# Substitutions in a nanobody directed at Photobacterium alanyl-tRNA synthetase

Target sequence: MTERLYMATSELTGVAQLIRCEADETGYIAVLDATLFHPQGGGQPSDSGELENAEGKRATVLQVKEVDGVILHWLDVPLAPGAVKMHVNQAMRQRHAVLHSVGHVIGNLGQEYGWKPVKAHHWPDECRIEFTPEASCSDVEAADIEVRLSDLIAQGLTANTVTDEKGLRWVGFGELPPWPCGGTHLTSLSEVNGQVRVTTKVKKNKLIVKYTFESSPESQPG

Starting nanobody: EVQLVESGGGLVQAGGSLRLFCAASGFDVSDYPISWLRQAPGKRREWVALIADSGPTLYADSVKDRFTISRDNAKNTVSLQMNSLKPEDTAIYFCARVGITDEEYGIPSFDYWGQGTQVTVSS

The predicted pose of the binder on its target:
């Protein structure tokens, strides 16, 4: 059982004990007693980053997965058991959190038009929410979603969270319905520092809303 | 057959209290998260409160500290206690069941809705 530090803190650096590191066909699988690295799940990729041991040897964390309560870290090079310093890649953590949070908002917006979200992908090159219609659904244009999403981002809605007894986190932004989520989230929509573009398509009784995010270097005050 | 039926709405003066009930049939309220939402005339439907199947509660900022959601498993009901009511709380109130989430996909939805109950808060 790996302690999930990422559920309790937003810190991106910390220390842990590397319990074991074993070779497999693709690299090296490390197990820590506790981890800041968010595993793949909730419709998004895992964290990446780096482990550094007491001798200063560094290994890249390429991907992270949970198997039966144990969190596995794939490394590019081996590390001996012992104390390690964790460094989570901030840029990728932030990008995943933006795409995930925006996806939840889009899911809520589609429901306002009577479209029931049934599938979501928050991967950087494949972001989409798929919906099926409810009896009273109405047409949804990409521009309507973009305008509403821009307004919500401009309001800077803050996240309200609670973690249930099963360890499942519930996250909601302002007056929007909260959802359970296994991934990473922004603490406020004001952290969406860039442009979100949306396209829509209706095919075979399904609404598909695709979205992309391009961060702005200095286009908006925080 | 899954059904949700709201009751308890009515006319109340500002500052007053009202308790809404959501009676469920076709499923156990202990197995699903249940949410209250509301819609005023000419406005978007907005979320009010949620009680998770495991017990934790969440509230919209506009109702926090005034409203309390609770569940009675023996009666198979969810209720919303509304205190310190304001004219802006006037709306049709709906209860809705949250569909079972899949960690792989990450977005649940409301899969069943009640018909709604009117709450009118006069000044």
């Amino acid at each position: 059982m790996t302690e999930r530090l990422y559920m309790a803190t937003s810190e991106l650096t910390g220390v842990a004990q590397l319990i074991r590191c074993e070779a497999d066909e693709t690299g090296y699988i490390a197990v820590l007693d506790a981890t800041l690295f968010h595993p793949q799940g909730g419709g998004q990729p895992s964290d990446s980053g780096e482990l550094e041991n007491a001798e200063g040897k560094r290994a890249t964390v390429l991907q992270v997965k949970e198997v039966d309560g144990v969190i596995l870290h794939w490394l590019d090079v081996p590390l001996a058991p012992g104390a390690v310093k964790m460094h989570v890649n901030q840029a990728m953590r932030q990008r995943h959190a933006v795409l995930h949070s925006v996806g939840h908002v889009i899911g809520n917006l589609g429901q306002e038009y009577g479209w029931k979200p049934v599938k979501a992908h928050h991967w950087p090159d494949e972001c989409r929410i798929e919906f099926t219609p409810e009896a009273s659904c109405s047409d949804v244009e990409a521009a309507d979603i973009e305008v509403r999403l821009s307004d919500l981002i401009a309001q800077g809605l803050t996240a309200n969270t609670v973690t249930d007894e099963k360890g499942l986190r519930w996250v909601g932004f302002g007056e929007l319905p909260p959802w359970p989520c296994g991934g990473t989230h922004l603490t406020s929509l004001s952290e969406v520092n860039g442009q979100v573009r949306v396209t829509t398509k209706v095919k075979k009784n399904k609404l598909i809303v695709k979205y992309t995010f391009e961060s702005s270097p200095e286009s908006q005050p925080g | 057959e899954v059904q949700l039926v709201e009751s308890g709405g009515g006319l109340v003066q500002a500052g007053g209290s009202l308790r809404l009930f959501c009676a469920a049939s076709g499923f156990d309220v202990s197995d699903y998260p249940i949410s209250w939402l509301r819609q005023a005339p000419g406005k978007r439907r907005e979320w009010v409160a949620l009680i998770a199947d495991s017990g934790p509660t969440l509230y919209a900022d506009s109702v926090k500290d005034r409203f309390t959601i609770s569940r009675d498993n023996a009666k198979n009901t969810v209720s919303l206690q509304m205190n310190s009511l304001k004219p802006e709380d006037t709306a049709i109130y709906f209860c809705a069941r949250v569909g079972i989430t899949d960690e792989e996909y990450g977005i649940p939805s409301f899969d069943y809705w009640g018909q709604g109950t009117q709450v009118t808060v006069s000044s």

The site on the synthetase includes Trp170, the proline-rich loop from Glu175 to Pro180, and the strand segments Lys116 to Ala120 and Asn160 to Asp164. All structures and binding effects described here are computed, not measured.

Numbering is sequential along each chain, and residues below belong to the nanobody unless marked as the target's. Each variant is made from and compared with the reference, the best design so far.

## Tyr105Met, Pro108Asp and Ser109Tyr

With Tyr105Met, Pro108Asp and Ser109Tyr in CDR3, predicted binding is much weaker. In the reference, Tyr105 rests on target Lys119, Pro108 on target Trp179 and Pro180, and Ser109 on target Lys116 and Pro117. The variant cannot be placed reliably, though a carboxylate may suit the nonpolar rings beside position 108 poorly.

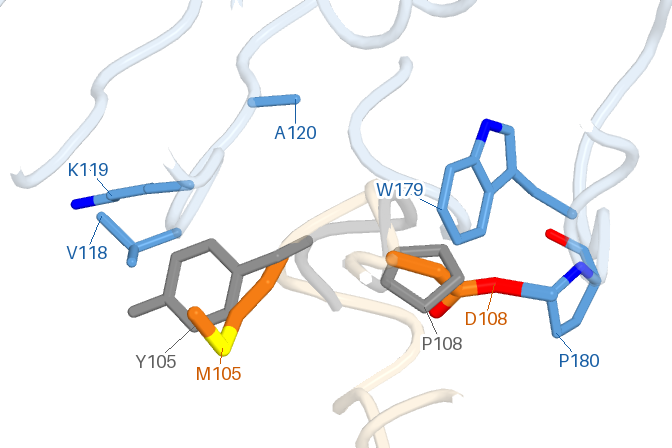
Tyr105Met and Pro108Asp (old side chains gray, new orange) near target Lys119, Trp179 and Pro180 (blue). Each close-up shows one of several predicted models, with close polar atoms joined by dashes; the text follows the consensus of the predictions, so the two can differ.

## Ser54Arg, Pro56Tyr and Thr101Arg

The combination of Ser54Arg, Pro56Tyr and Thr101Arg is computed to be highly unfavorable. In CDR2, Ser54 hydrogen-bonds to target Asp164 and Pro56 lies against target Val162 and Asp164; Thr101 in CDR3 has no stable contact. No dependable binding geometry emerges, possibly because the larger side chains crowd CDR2.

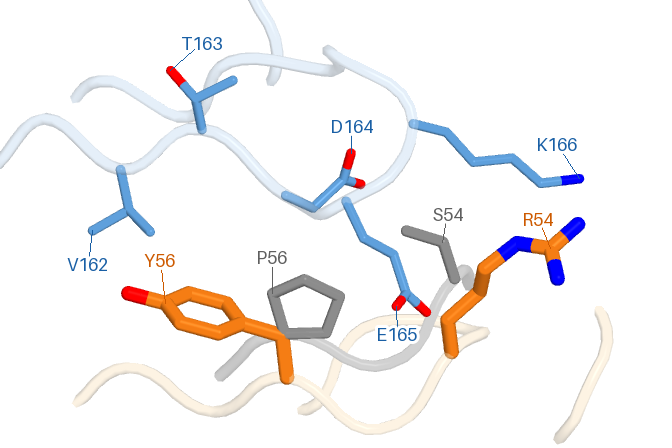
Ser54Arg and Pro56Tyr beside target Val162 to Lys166.

## Ala52Tyr, Ser54His and Glu103Thr

A variant carrying Ala52Tyr, Ser54His and Glu103Thr is far less likely to bind, by the model. Rings replace small residues touching target Trp170 and Asp164, while Glu103 has no steady partner to lose. Crowding is again plausible, but the variant's placement is uncertain.

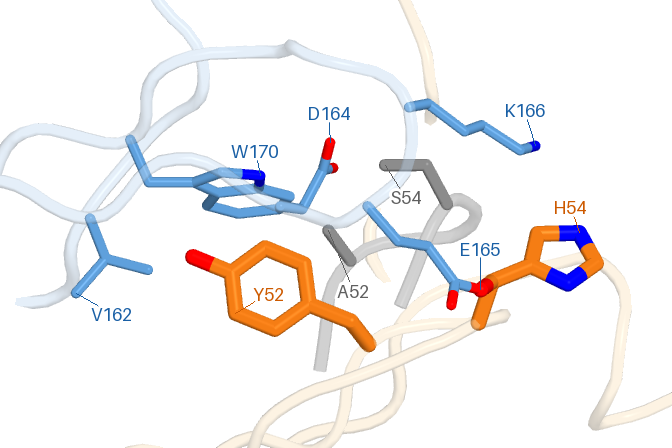
Ala52Tyr and Ser54His near target Asp164 and Trp170.

## Leu58His, Glu103Tyr and Tyr105Asp

Together, Leu58His, Glu103Tyr and Tyr105Asp weaken predicted binding. His58 keeps target Val162 and Pro178 but loses target Asn160, and Asp105 only grazes target Lys119, where tyrosine packs. New contacts, including Tyr103 against target Leu168 and Pro180, apparently do not compensate.

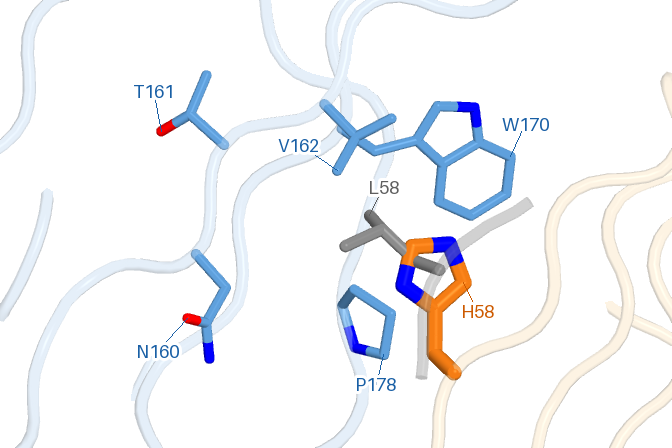
Leu58His among target Asn160, Val162 and Pro178.

## Gly99Asp, Gly106Glu and Ile107Val

With Gly99Asp, Gly106Glu and Ile107Val, predicted binding is stronger, and this variant becomes the reference. The shorter Val107 gives up target His104, retains target Pro117 and Ala120, and adds target Val118, Lys119 and Trp179. Ile100 also reaches target Trp170. Asp99 and Glu106 make little or no contact, so better CDR3 seating is a plausible cause, although no substitution is isolated.

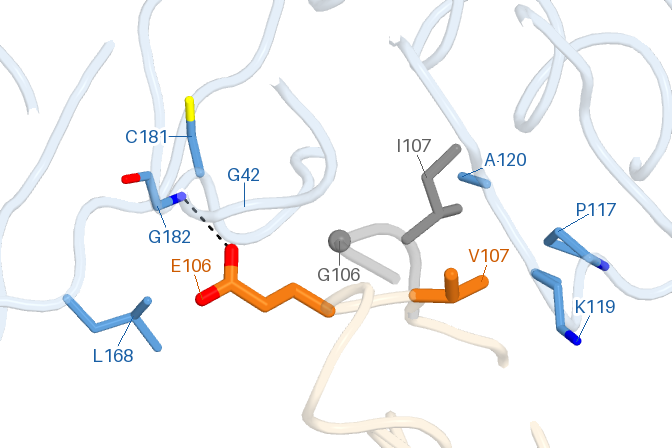
Ile107Val and Gly106Glu with target Pro117, Lys119, Ala120 and Leu168.

## Pro33Ala

Pro33Ala in CDR1 is computed to be unfavorable. Both residues touch target Trp170, but alanine offers less surface and backbone restraint, which may loosen the fit. Elsewhere, Leu58 loses target Thr161, and Asp53 approaches the like-charged target Asp164.

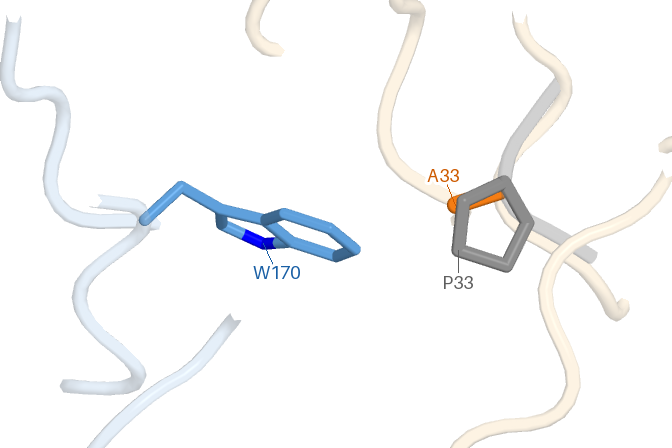
Pro33Ala beside target Trp170.

## Ala52Ile

Ala52Ile makes the nanobody more likely to bind, by the model, and is carried forward. Ala52 only brushes target Trp170 in the reference, whereas isoleucine sits against both that ring and target Asp164. The branched hydrophobic side chain probably fills a gap. Val98 also gains target Trp170, while Pro56 loses its packing.

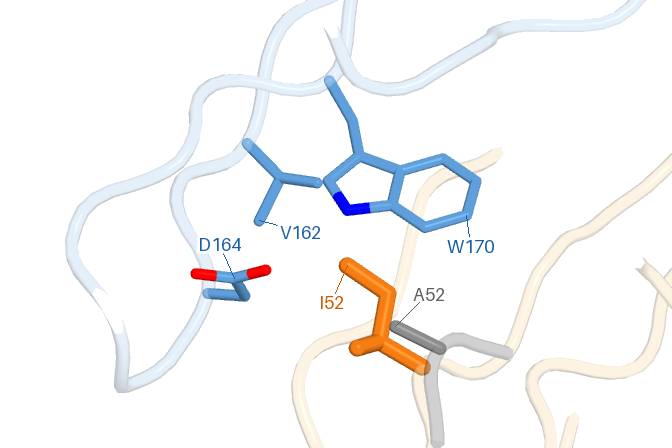
Ala52Ile with target Val162, Asp164 and Trp170.

## Thr101Ser

Thr101Ser leaves predicted binding essentially unchanged and is not retained. Neither residue contacts the target consistently, so the lost methyl group appears to matter little here.

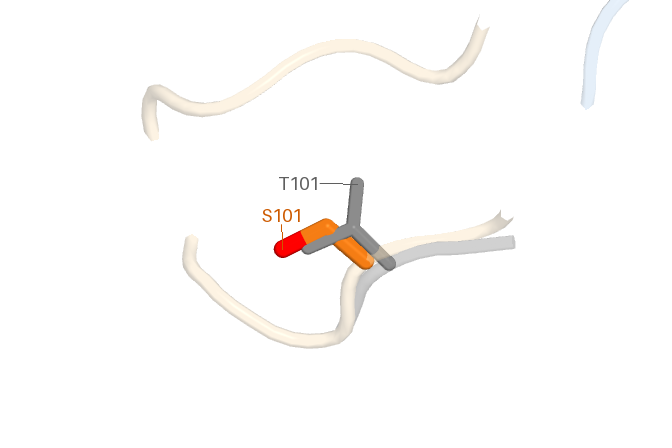
Thr101Ser, with no target residue near enough to show.

## Leu50Tyr, Ser109Ala and Phe110Tyr

The set Leu50Tyr, Ser109Ala and Phe110Tyr is computed to be roughly neutral, and the reference stands. Tyr50 adds a hydrogen bond to the backbone of target Pro178, and Ala109 picks up target Pro117. However, Tyr110 loses target Pro177, and Trp47 loses its backbone hydrogen bond with target Glu175. Gains and losses may cancel.

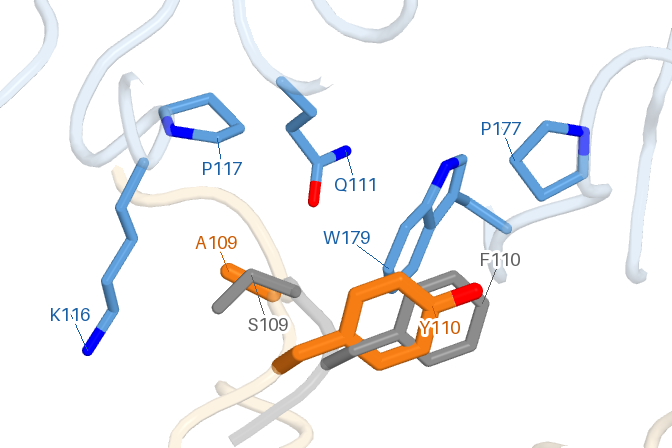
Phe110Tyr and Ser109Ala near target Lys116, Pro117, Pro177 and Trp179.

## Leu58Asn, Glu104Leu and Tyr105Asn

After Leu58Asn, Glu104Leu and Tyr105Asn, predicted binding is far weaker. In the current reference, Leu58 covers target Asn160 to Val162 and Pro178, Glu104 hydrogen-bonds to target Gln40, and Tyr105 to target Ala120 and Trp123. Swapping polar and nonpolar character could disrupt these contacts, but no reliable complex is available to confirm it.

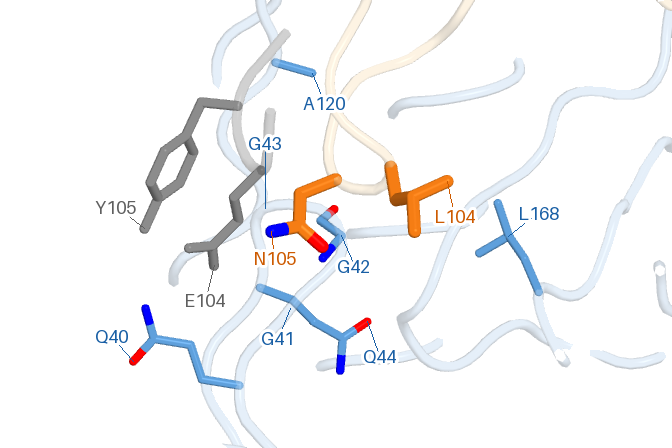
Tyr105Asn and Glu104Leu, overlaid on the reference pose, near target Gln40, Gly43 and Ala120.

## Glu104Thr, Val107Met and Phe110Leu

Introducing Glu104Thr, Val107Met and Phe110Leu makes binding less likely, by the model. Thr104 lacks the hydrogen bond to target Gln40, and Leu110 loses target Pro177. Met107 reaches target His104 but forfeits valine's backbone hydrogen bond with target Val118, suggesting that a longer side chain shifts CDR3 along the strand.

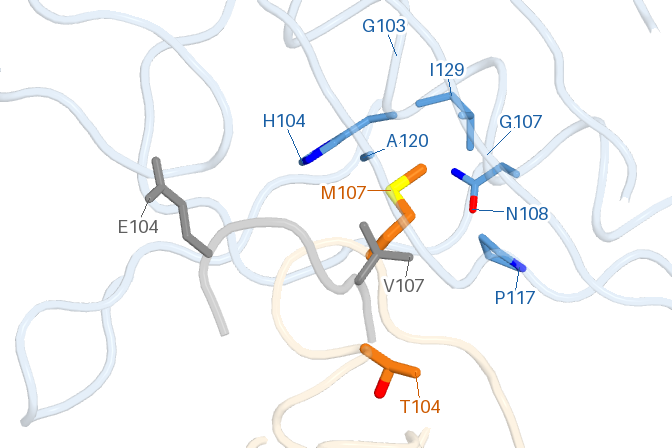
Val107Met and Glu104Thr with target His104, Pro117 and Ala120.

## Ser54Tyr

Ser54Tyr alone is computed to be strongly unfavorable. Serine now nestles against target Glu165, which tyrosine scarcely touches. That change does not explain so large an effect, but the variants containing Arg54 and His54 also suggest poor tolerance of bulk here.

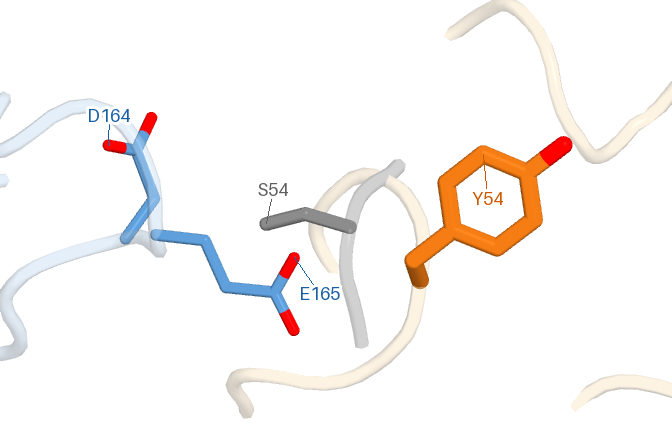
Ser54Tyr beside target Asp164 and Glu165.

## Leu50Asp, Ile52Val and Glu106Arg

Combining Leu50Asp, Ile52Val and Glu106Arg greatly weakens predicted binding. Asp50 loses target Trp170 and Val52 loses target Asp164, although Arg106 gains packing against target Leu168 and Pro180. Placing a charge in leucine's hydrophobic position is a likely cost.

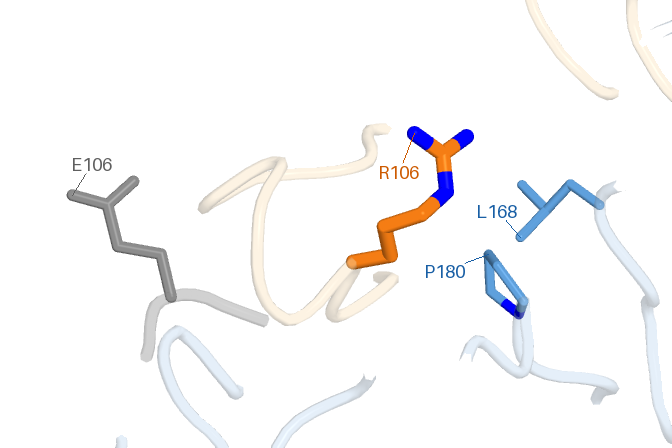
Glu106Arg near target Leu168 and Pro180, with the reference overlaid on the variant's pose.

## Ile100Val, Tyr105Leu and Pro108Asp

With Ile100Val, Tyr105Leu and Pro108Asp, the nanobody is much less likely to bind, by the model. Val100 no longer reaches target Pro180, and Leu105 lacks the hydrogen bonds of Tyr105. Asp108 stays against target Trp179 and Pro180, where shielding its charge from water may be costly.

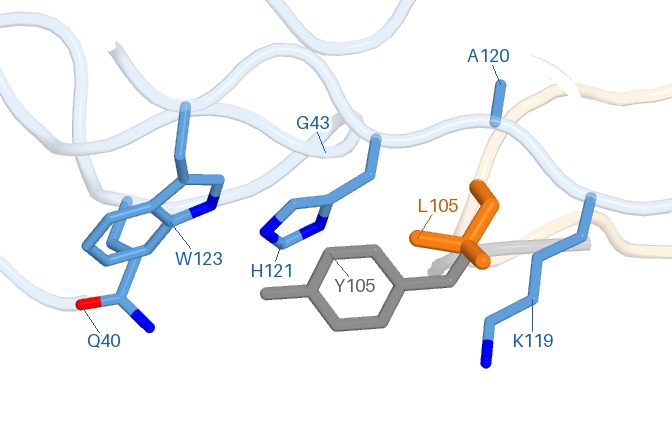
Tyr105Leu among target Lys119, Ala120, His121 and Trp123.

## Pro33His, Glu104Asp and Pro108Ala

The variant with Pro33His, Glu104Asp and Pro108Ala is computed to be favorable and becomes the reference. His33 keeps a ring against target Trp170, while Asp104 loses the bond to target Gln40. Ala108 forms backbone hydrogen bonds with target Gln111 and Trp179, perhaps helped by the amide hydrogen that proline lacks. Asp99 also gains a salt bridge with target Lys116. The individual contributions remain unresolved.

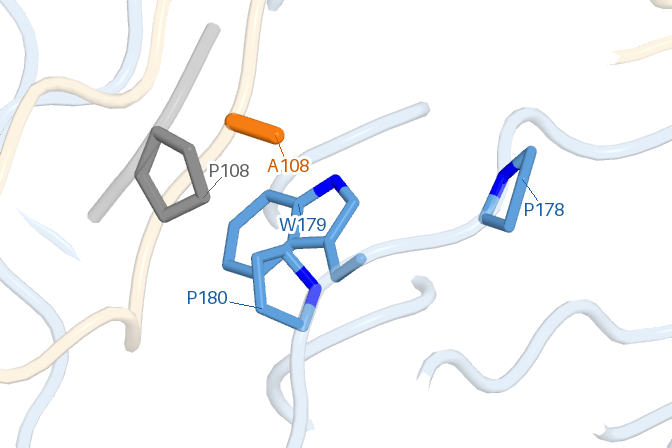
Pro108Ala beside target Pro178, Trp179 and Pro180.

## The resulting design and the target's preferences

The best design carries Pro33His, Ala52Ile, Gly99Asp, Glu104Asp, Gly106Glu, Ile107Val and Pro108Ala. Its predicted binding is much stronger than that of the starting nanobody, and its interface is modelled with confidence.

Final nanobody: EVQLVESGGGLVQAGGSLRLFCAASGFDVSDYHISWLRQAPGKRREWVALIIDSGPTLYADSVKDRFTISRDNAKNTVSLQMNSLKPEDTAIYFCARVDITDEDYEVASFDYWGQGTQVTVSS

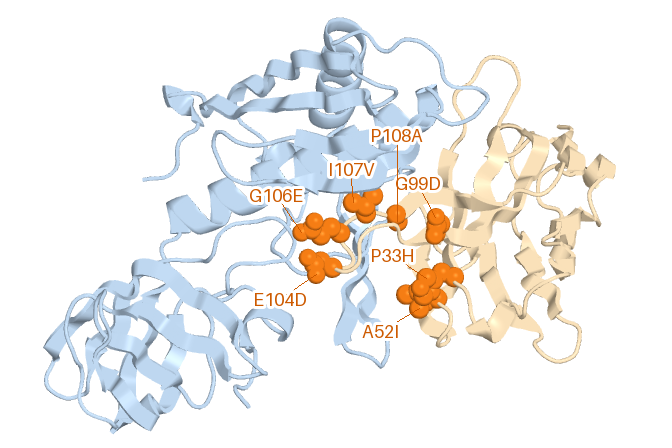
The final complex, with the target pale blue, the nanobody pale orange and substituted side chains as orange spheres.

The predictions favor hydrophobic cover for target Trp170, supplied by Leu50, Ile52, Val98 and Ile100, with a ring at position 33. Only Ala52Ile shows a computed benefit in isolation. Framework Trp47 lies along target Glu175 to Pro178, flanked by nonpolar Leu58 and Phe110. In CDR3, compact, uncharged residues at 107 and 108 appear to suit the surface around target Pro117 and Trp179. Polar support comes from Arg44, Ser62 and Asp99, paired respectively with target Glu112, Glu175 and Lys116.

The predictions disfavor bulk at position 54 and alanine at 33. On the less direct evidence of combined substitutions, they also disfavor aspartate at 50 or 108, polar residues at 58, and replacement of Tyr105, although that tyrosine has no steady contact in the final complex.